# Mutating a minibinder against a bacterial HU family DNA-binding protein

Target, the HU family protein: MTKKELIKSIANKTKLSQKTVAQVLDSFLEELVEVAKSKGTLSLVGYLTLGVKKRGSRTAINPKTKQKVTIPAKDVPFIKVGSKIKEAVK

Starting binder: SAEKVIDQLDVIALMPEMPAWVRRRADMLVIRINSMEAEAEDQQHQQQEEVDIAARNMFEGLLNELEQRAPEEGESIREWVAGGREIVNQ

In silico complex, binder last:
Amino acid sequence: MTKKELIKSIANKTKLSQKTVAQVLDSFLEELVEVAKSKGTLSLVGYLTLGVKKRGSRTAINPKTKQKVTIPAKDVPFIKVGSKIKEAVK
Amino acid sequence: SAEKVIDQLDVIALMPEMPAWVRRRADMLVIRINSMEAEAEDQQHQQQEEVDIAARNMFEGLLNELEQRAPEEGESIREWVAGGREIVNQ
């Protein structure tokens, strides 16, 4: 299912125009990006969680030279599947 | 261990001698493993072993592809592949 197909499906179920549904969906997608920028978490209980995990600085080995490499701290996104989705595929 | 795999993927992504497609794929694999770890944290500890196995399989797949392209990328890449397998398989 593509974004366009999703918009059509929701518009049909809600009796809203595709334009209105697209506007709401686009705003939702913008909120996902803002959550990631703020290093926050968006939890749609039962459905999905989008978040960011901080990985601290650490030392690893360059496998060619065998010398130590410092890996800088960075933020890594994650996504989890909620219980309603897990049950639906059973 | 998934942590050792993530460390080696992050080392690959930091090295300018690595082709850009390799660095990008390493970054994407870190995101995938991070999401699997977040999911495992919601479940019991026995799920962590499945993450470790999956991470090793993903890393081995990248190394196999890199190994097949090594003549095009130079001798340094062969040393990376051999070293990376050794580190992760310990």
């Amino acid at each position: 299912m593509t974004k366009k197909e999703l918009i059509k499906s929701i518009a049909n179920k809600t009796k809203l125009s595709q334009k209105t549904v697209a506007q709401v969906l686009d705003s939702f997608l913008e909120e996902l990006v803002e959550v990631a920028k703020s290093k926050g978490t968006l939890s749609l209980v039962g459905y999905l969680t989008l978040g960011v995990k901080k990985r601290g600085s650490r030392t690893a080995i360059n496998p060619k030279t065998k010398q130590k490499v410092t890996i800088p701290a960075k933020d890594v996104p994650f996504i989890k599947v909620g219980s309603k989705i897990k049950e639906a595929v059973k | 261990s998934a942590e050792k795999v993530i460390d080696q993927l992050d080392v690959i992504a930091l090295m300018p001698e690595m082709p850009a497609w390799v660095r990008r794929r390493a970054d994407m694999l870190v995101i995938r493993i991070n999401s699997m770890e977040a999911e495992a944290e919601d479940q019991q500890h026995q799920q962590q072993e499945e993450v470790d196995i999956a991470a090793r399989n993903m890393f081995e797949g990248l190394l196999n592809e890199l190994e097949q392209r090594a003549p095009e990328e130079g001798e340094s890449i062969r040393e990376w592949v051999a070293g990376g397998r050794e580190i992760v398989n310990q």

Every structure and every effect on binding here is a computational prediction, not a measurement.

## Trial 1: D7G

D7G removes a side chain in binder helix 1 that forms a salt bridge with target R58 and rests against target I71. According to the prediction, the mutation makes the binder worse at holding the target. No reliable bound arrangement emerges. Losing the charge pair is a likely cause, and glycine may also loosen the helix. The starting design remains the template.

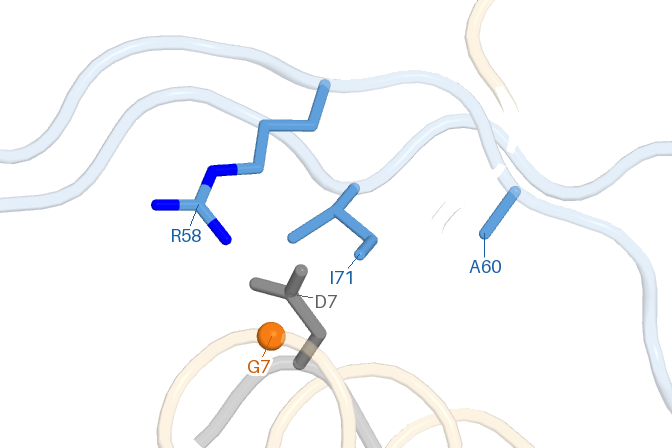
D7G near target R58, A60 and I71, with the old side chain gray, the new residue orange and target residues blue. Here and below, any dashes link polar atoms that lie close in one sampled model; only those that persist from model to model count as bonds in the text.

## Trial 2: E37M/E39Q

E37M/E39Q neutralizes two helix 2 glutamates, paired with target R55 and K86 respectively. For the binder carrying both, predicted association is favored over the template. M37 has no lasting partner, and binder E41 loses its bridge to target K53. Q39, however, lies against target K80 and V81 and hydrogen-bonds to the V81 backbone. That may outweigh the lost bridges, though neither mutation is isolated. This becomes the template.

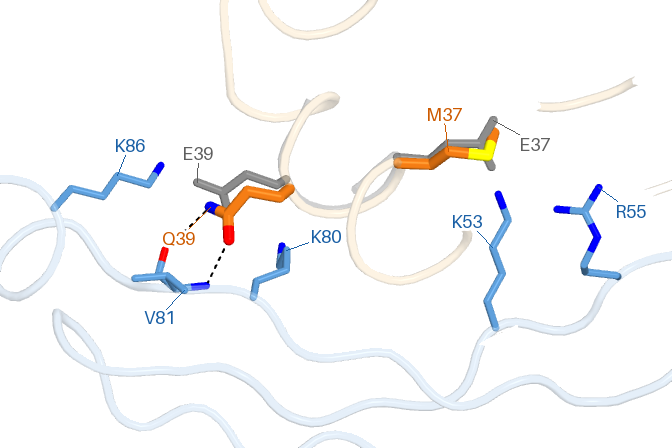
E37M/E39Q with target K53, R55, K80, V81 and K86.

## Trial 3: E3K/I87T

Logged E3K/I87T, changing a helix 1 partner of target R55 and a helix 4 residue touching target I61 and P63. Predicted affinity: worsened. The binder's placement is uncertain. Lysine could repel the arginine, and threonine offers less nonpolar surface, so either may be responsible. The template stands.

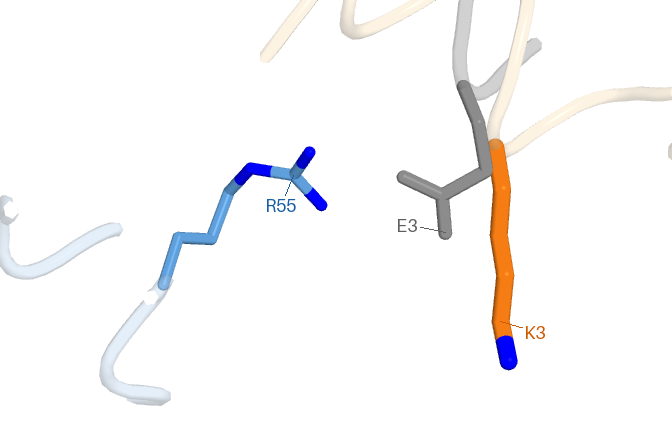
E3K beside target R55.

## Trial 4: D7E/D42V

D7E/D42V lengthens the acid next to target R58 and I71 and removes a helix 2 salt bridge to target K80. Put simply, this binder is predicted to stick far less tightly. The complex is too uncertain to read contacts from. Glutamate may fit poorly despite its charge, or the lost K80 pairing may matter. Neither is kept.

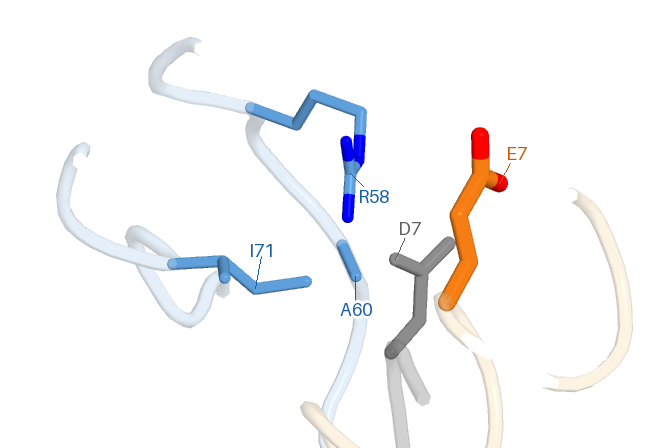
D7E with target R58, A60 and I71.

## Trial 5: I6Y

I6Y puts an aromatic ring where helix 1 leans on target R55. Against the target, the variant is predicted to perform about on par with the template. Y6 still meets R55, suggesting that either bulky side chain serves. Binder D7, E41 and S76 gain polar contacts with target R55, K53 and K64, while binder V11 leaves target V69. The template is unchanged.

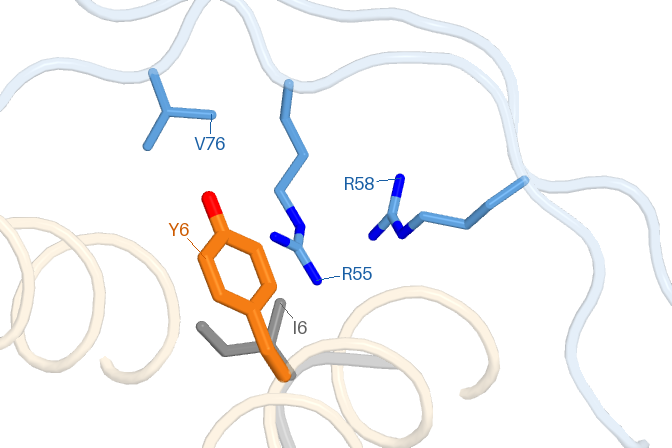
I6Y near target R55, R58 and V76.

## Trial 6: A38D/Q39E

A38D/Q39E adds adjacent acids to helix 2, where A38 touches target F78 and K80, and Q39 engages target K80 and V81. According to the prediction, the pair makes the binder much worse at holding the target. No dependable pose results. Burying aspartate against phenylalanine is plausibly costly, but Q39E may contribute. Both are dropped.

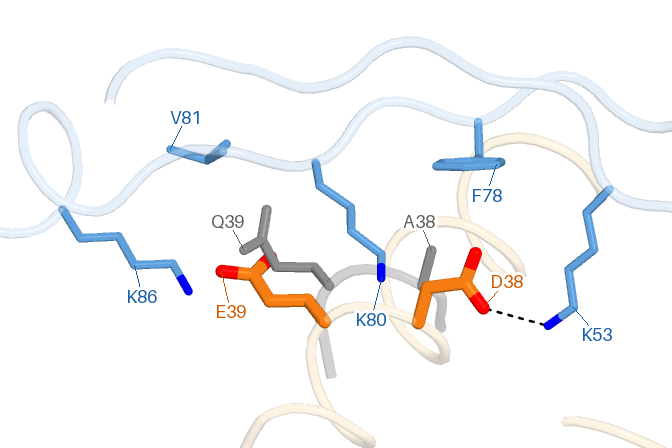
A38D/Q39E with target F78, K80, V81 and K86.

## Trial 7: V11Y/Q39L

V11Y/Q39L enlarges a helix 1 valine nestled against target V69 and I71 and replaces the glutamine bonded to the target V81 backbone. For this binder, computed association is disfavored relative to the template. Its position on the target is unresolved. Tyrosine may crowd the valine's site, and leucine's side chain cannot hydrogen-bond. The template stays.

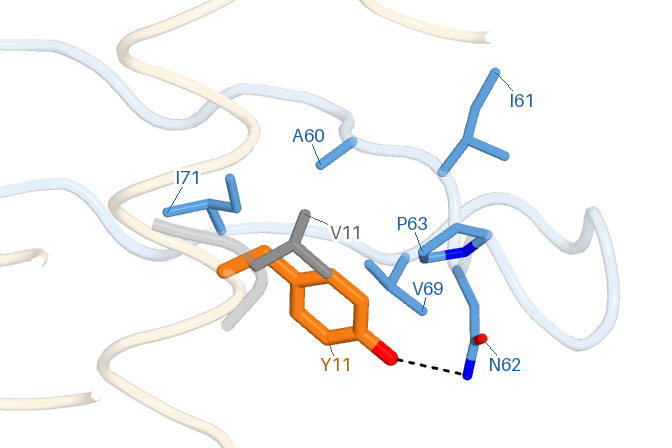
V11Y among target I61, N62, P63, V69 and I71.

## Trial 8: N34F/S76W

Logged N34F/S76W. In helix 2, N34 hydrogen-bonds to the backbone of target V76 and P77; in helix 4, binder S76 only grazes target K64. Modelled affinity: worsened. There is no trustworthy pose. Phenylalanine cannot reproduce the amide's bonds, a likely cost, although tryptophan's bulk could also interfere. Neither carries forward.

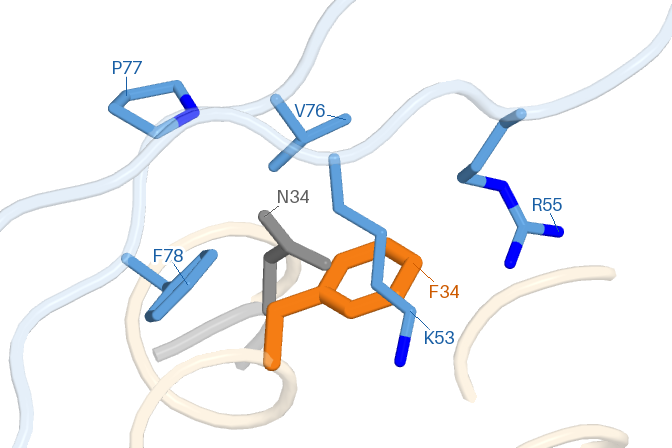
N34F near target V76, P77 and F78.

## Trial 9: Q43N

Q43N shortens a helix 2 amide that just brushes target K86. Put simply, the mutation is predicted to make the binder stick more tightly. N43 remains marginal to K86, while the distant binder S76 gains a hydrogen bond to target K64. The local contacts do not explain the gain. Q43N joins the template.

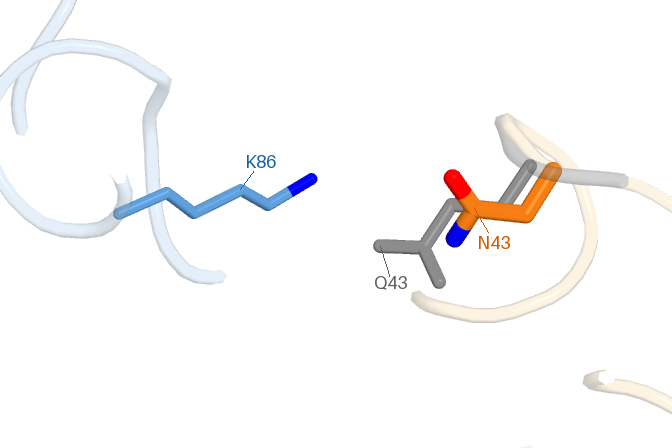
Q43N beside target K86.

## Trial 10: E79N

E79N replaces a helix 4 glutamate lying against target K64. In the prediction, the variant performs worse than the template. N79 makes no persistent contact, and the interface shifts: binder M15 reaches target N62, but binder Q8 loses its bond to the target I61 backbone. Glutamate's reach and charge may help seat the binder, and E79 stays.

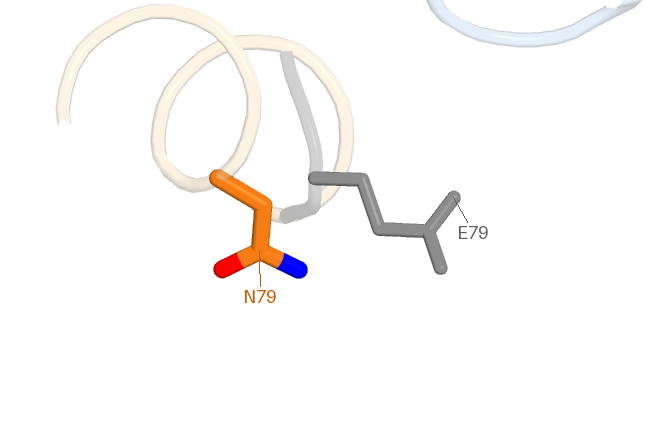
E79N, with the old binder overlaid on the new pose and no target residue near enough to draw.

## Trial 11: D7N/V11R

D7N/V11R neutralizes the partner of target R58 and puts a positive charge where valine meets target V69 and I71. According to the prediction, the binder becomes far worse at holding the target. It cannot be placed reliably. A lost salt bridge and a long cation on a nonpolar patch are both plausible penalties. The template stands.

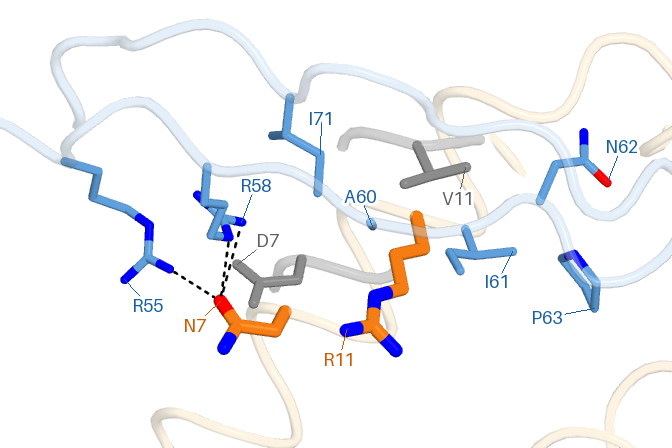
D7N/V11R with target R55, R58, I61 and I71.

## Trial 12: Q8K/S35Y/E86R

Q8K/S35Y/E86R spans three helices. Q8 bonds to the target I61 backbone, S35 bonds to the target I79 backbone while touching F78, and E86 pairs with target K66. For this binder, predicted association is strongly disfavored relative to the template. No clear pose emerges. Added positive charge may repel this basic surface, and tyrosine may not fit serine's space. All three are discarded.

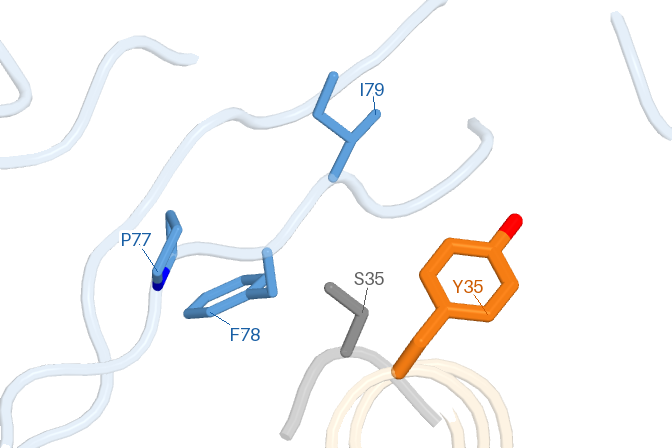
S35Y near target P77, F78 and I79.

## Trial 13: D7L

Logged D7L, a nonpolar replacement for the aspartate contacting target R58 and I71. Computed affinity: worsened. L7 still touches R58, without a salt bridge. Binder M15 and E17 gain contacts around target N62, while binder Q8 loses its backbone bond. Together with D7G, this suggests that the charge pair matters beyond simple packing. D7 stays.

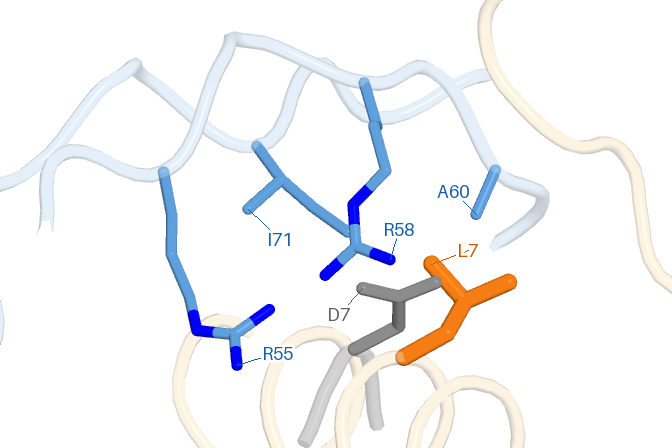
D7L with target R55, R58, A60 and I71.

## Trial 14: Q39E/W80Y

Q39E/W80Y alters the glutamine at target K80 and V81 and the helix 4 tryptophan covering target loop residues N62, P63 and K64. Put simply, the binder is expected to stick less tightly. E39 keeps the V81 backbone bond and pairs with target K86, while Y80 settles on target I61, P63 and K66. Binder Q8 again loses its bond. Altered loop coverage may be the cost, but the mutations are not separated. Neither is kept.

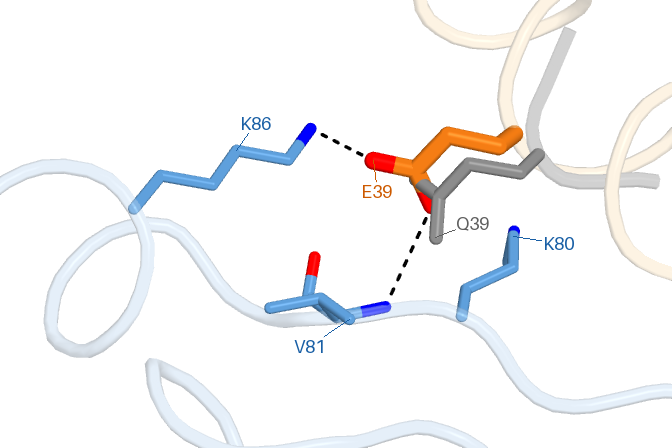
Q39E near target K80, V81 and K86.

## Trial 15: D10W/S76T

D10W/S76T changes a helix 1 acid that touches target I71 and bridges to K74, plus the serine bonded to target K64. Against the target, the modelled variant performs worse than the template. W10 spreads across target R55, R58, I71, K74 and V76, and T76 moves to target P63. Binder D7, Q8 and L14 lose contacts, so the added bulk may displace its neighbors. The template stays.

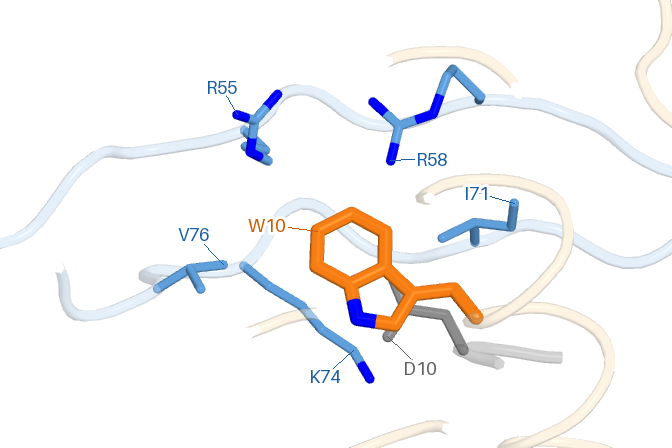
D10W among target R55, R58, I71, K74 and V76.

## Trial 16: I6Y/V22A/A38V

In I6Y/V22A/A38V, the original I6 touches target R55, V22 in helix 2 has no regular target partner, and A38 meets target F78 and K80. According to the prediction, the combination makes the binder better at holding the target. Y6 and V38 keep those partners, A22 stays uninvolved, and binder S35 gains packing with target I79. Valine may fill the space by F78 better, though its share is not isolated. All three enter the template.

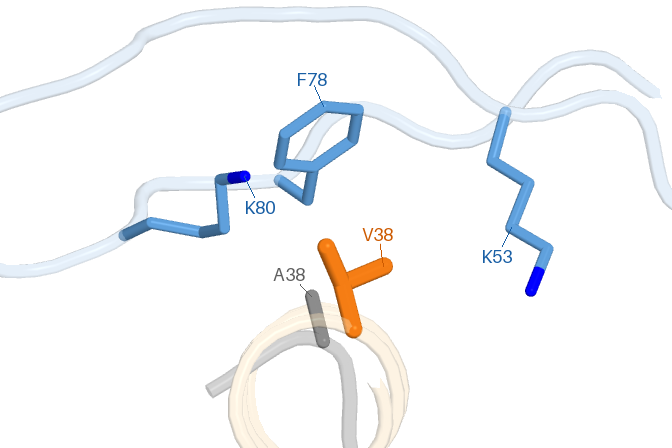
A38V with target K53, F78 and K80.

## Trial 17: Q39I

Q39I replaces the amide that touches target K80 and bonds to the target V81 backbone. For the binder carrying it, computed association is favored over the template. I39 keeps the K80 contact and loses the bond, which therefore seems dispensable. Isoleucine may suit the nonpolar stem of the lysine. This is the new template.

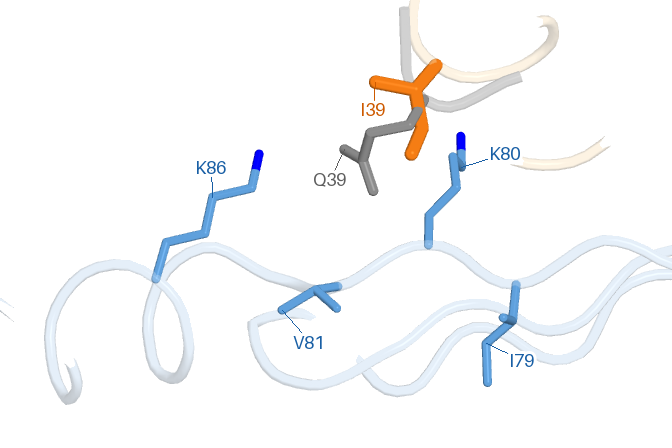
Q39I near target I79, K80, V81 and K86.

## Trial 18: D10A

Logged D10A, trimming an aspartate that bridges to target R58 and K74 and touches I71. Predicted affinity: roughly maintained. A10 retains the I71 contact. Target R55 exchanges binder E3, Y6 and D7 for binder N34 and E41, and binder V11 regains target V69. These shifts may offset the missing bridges. The template keeps D10.

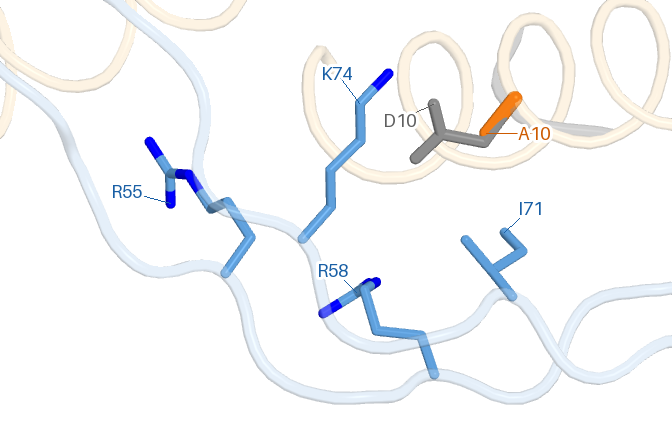
D10A with target R55, R58, I71 and K74.

## Trial 19: I39Q/Q44G

I39Q/Q44G restores glutamine where isoleucine touches target K80 and changes a binder loop residue with no consistent target contact. Put simply, the pair is predicted to make the binder stick more tightly. Q39 recovers the bond to the target V81 backbone, while G44 remains uninvolved. Since Q39I alone is favorable in trial 17, glycine may be helping, perhaps by easing the turn after helix 2, alone or together with Q39. Both are kept.

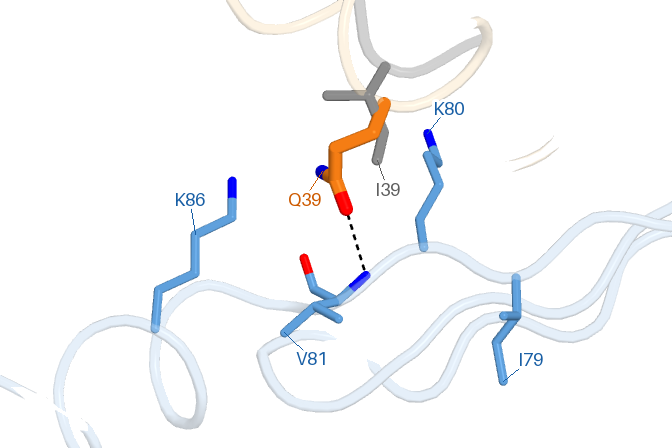
I39Q near target I79, K80, V81 and K86.

## The resulting design

The best design comes from trial 19 and carries I6Y/V22A/E37M/A38V/E39Q/Q43N/Q44G. It is predicted to bind far better than the start, and its interface is modelled with confidence.

Final binder: SAEKVYDQLDVIALMPEMPAWARRRADMLVIRINSMMVQAEDNGHQQQEEVDIAARNMFEGLLNELEQRAPEEGESIREWVAGGREIVNQ

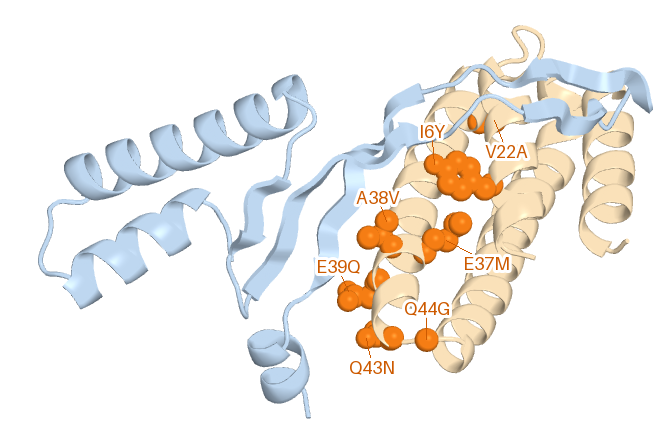
The final complex, with the target pale blue, the binder pale orange and side chains that differ from the start as orange spheres.

## What this target wants

The predictions favor acids facing the target's basic residues, interspersed with nonpolar packing. In helix 1, the clearest case is aspartate at position 7 against target R58, whereas D10 can give way to alanine. Binder V11 and L14 cover target I71, and position 6 accepts isoleucine or tyrosine against target R55.

Neutral polar residues, binder Q8, N34 and S35, bond to the target backbone, although none is tested alone. The favored helix 2 has a small nonpolar residue at 38 against target F78, glutamine or isoleucine at 39 depending on context, acids at 41 and 42 for target K53 and K80, and asparagine at 43. In helix 4, binder E79, W80 and I87 cover target I61 through K64, and binder E86 pairs with target K66.

The predictions argue against removing the acid at binder position 7 or 79. With less certainty, because the mutations come in combinations, they also disfavor added positive charge at the interface, an acid at 38, and bulky replacements at 10, 11, 34 or 35.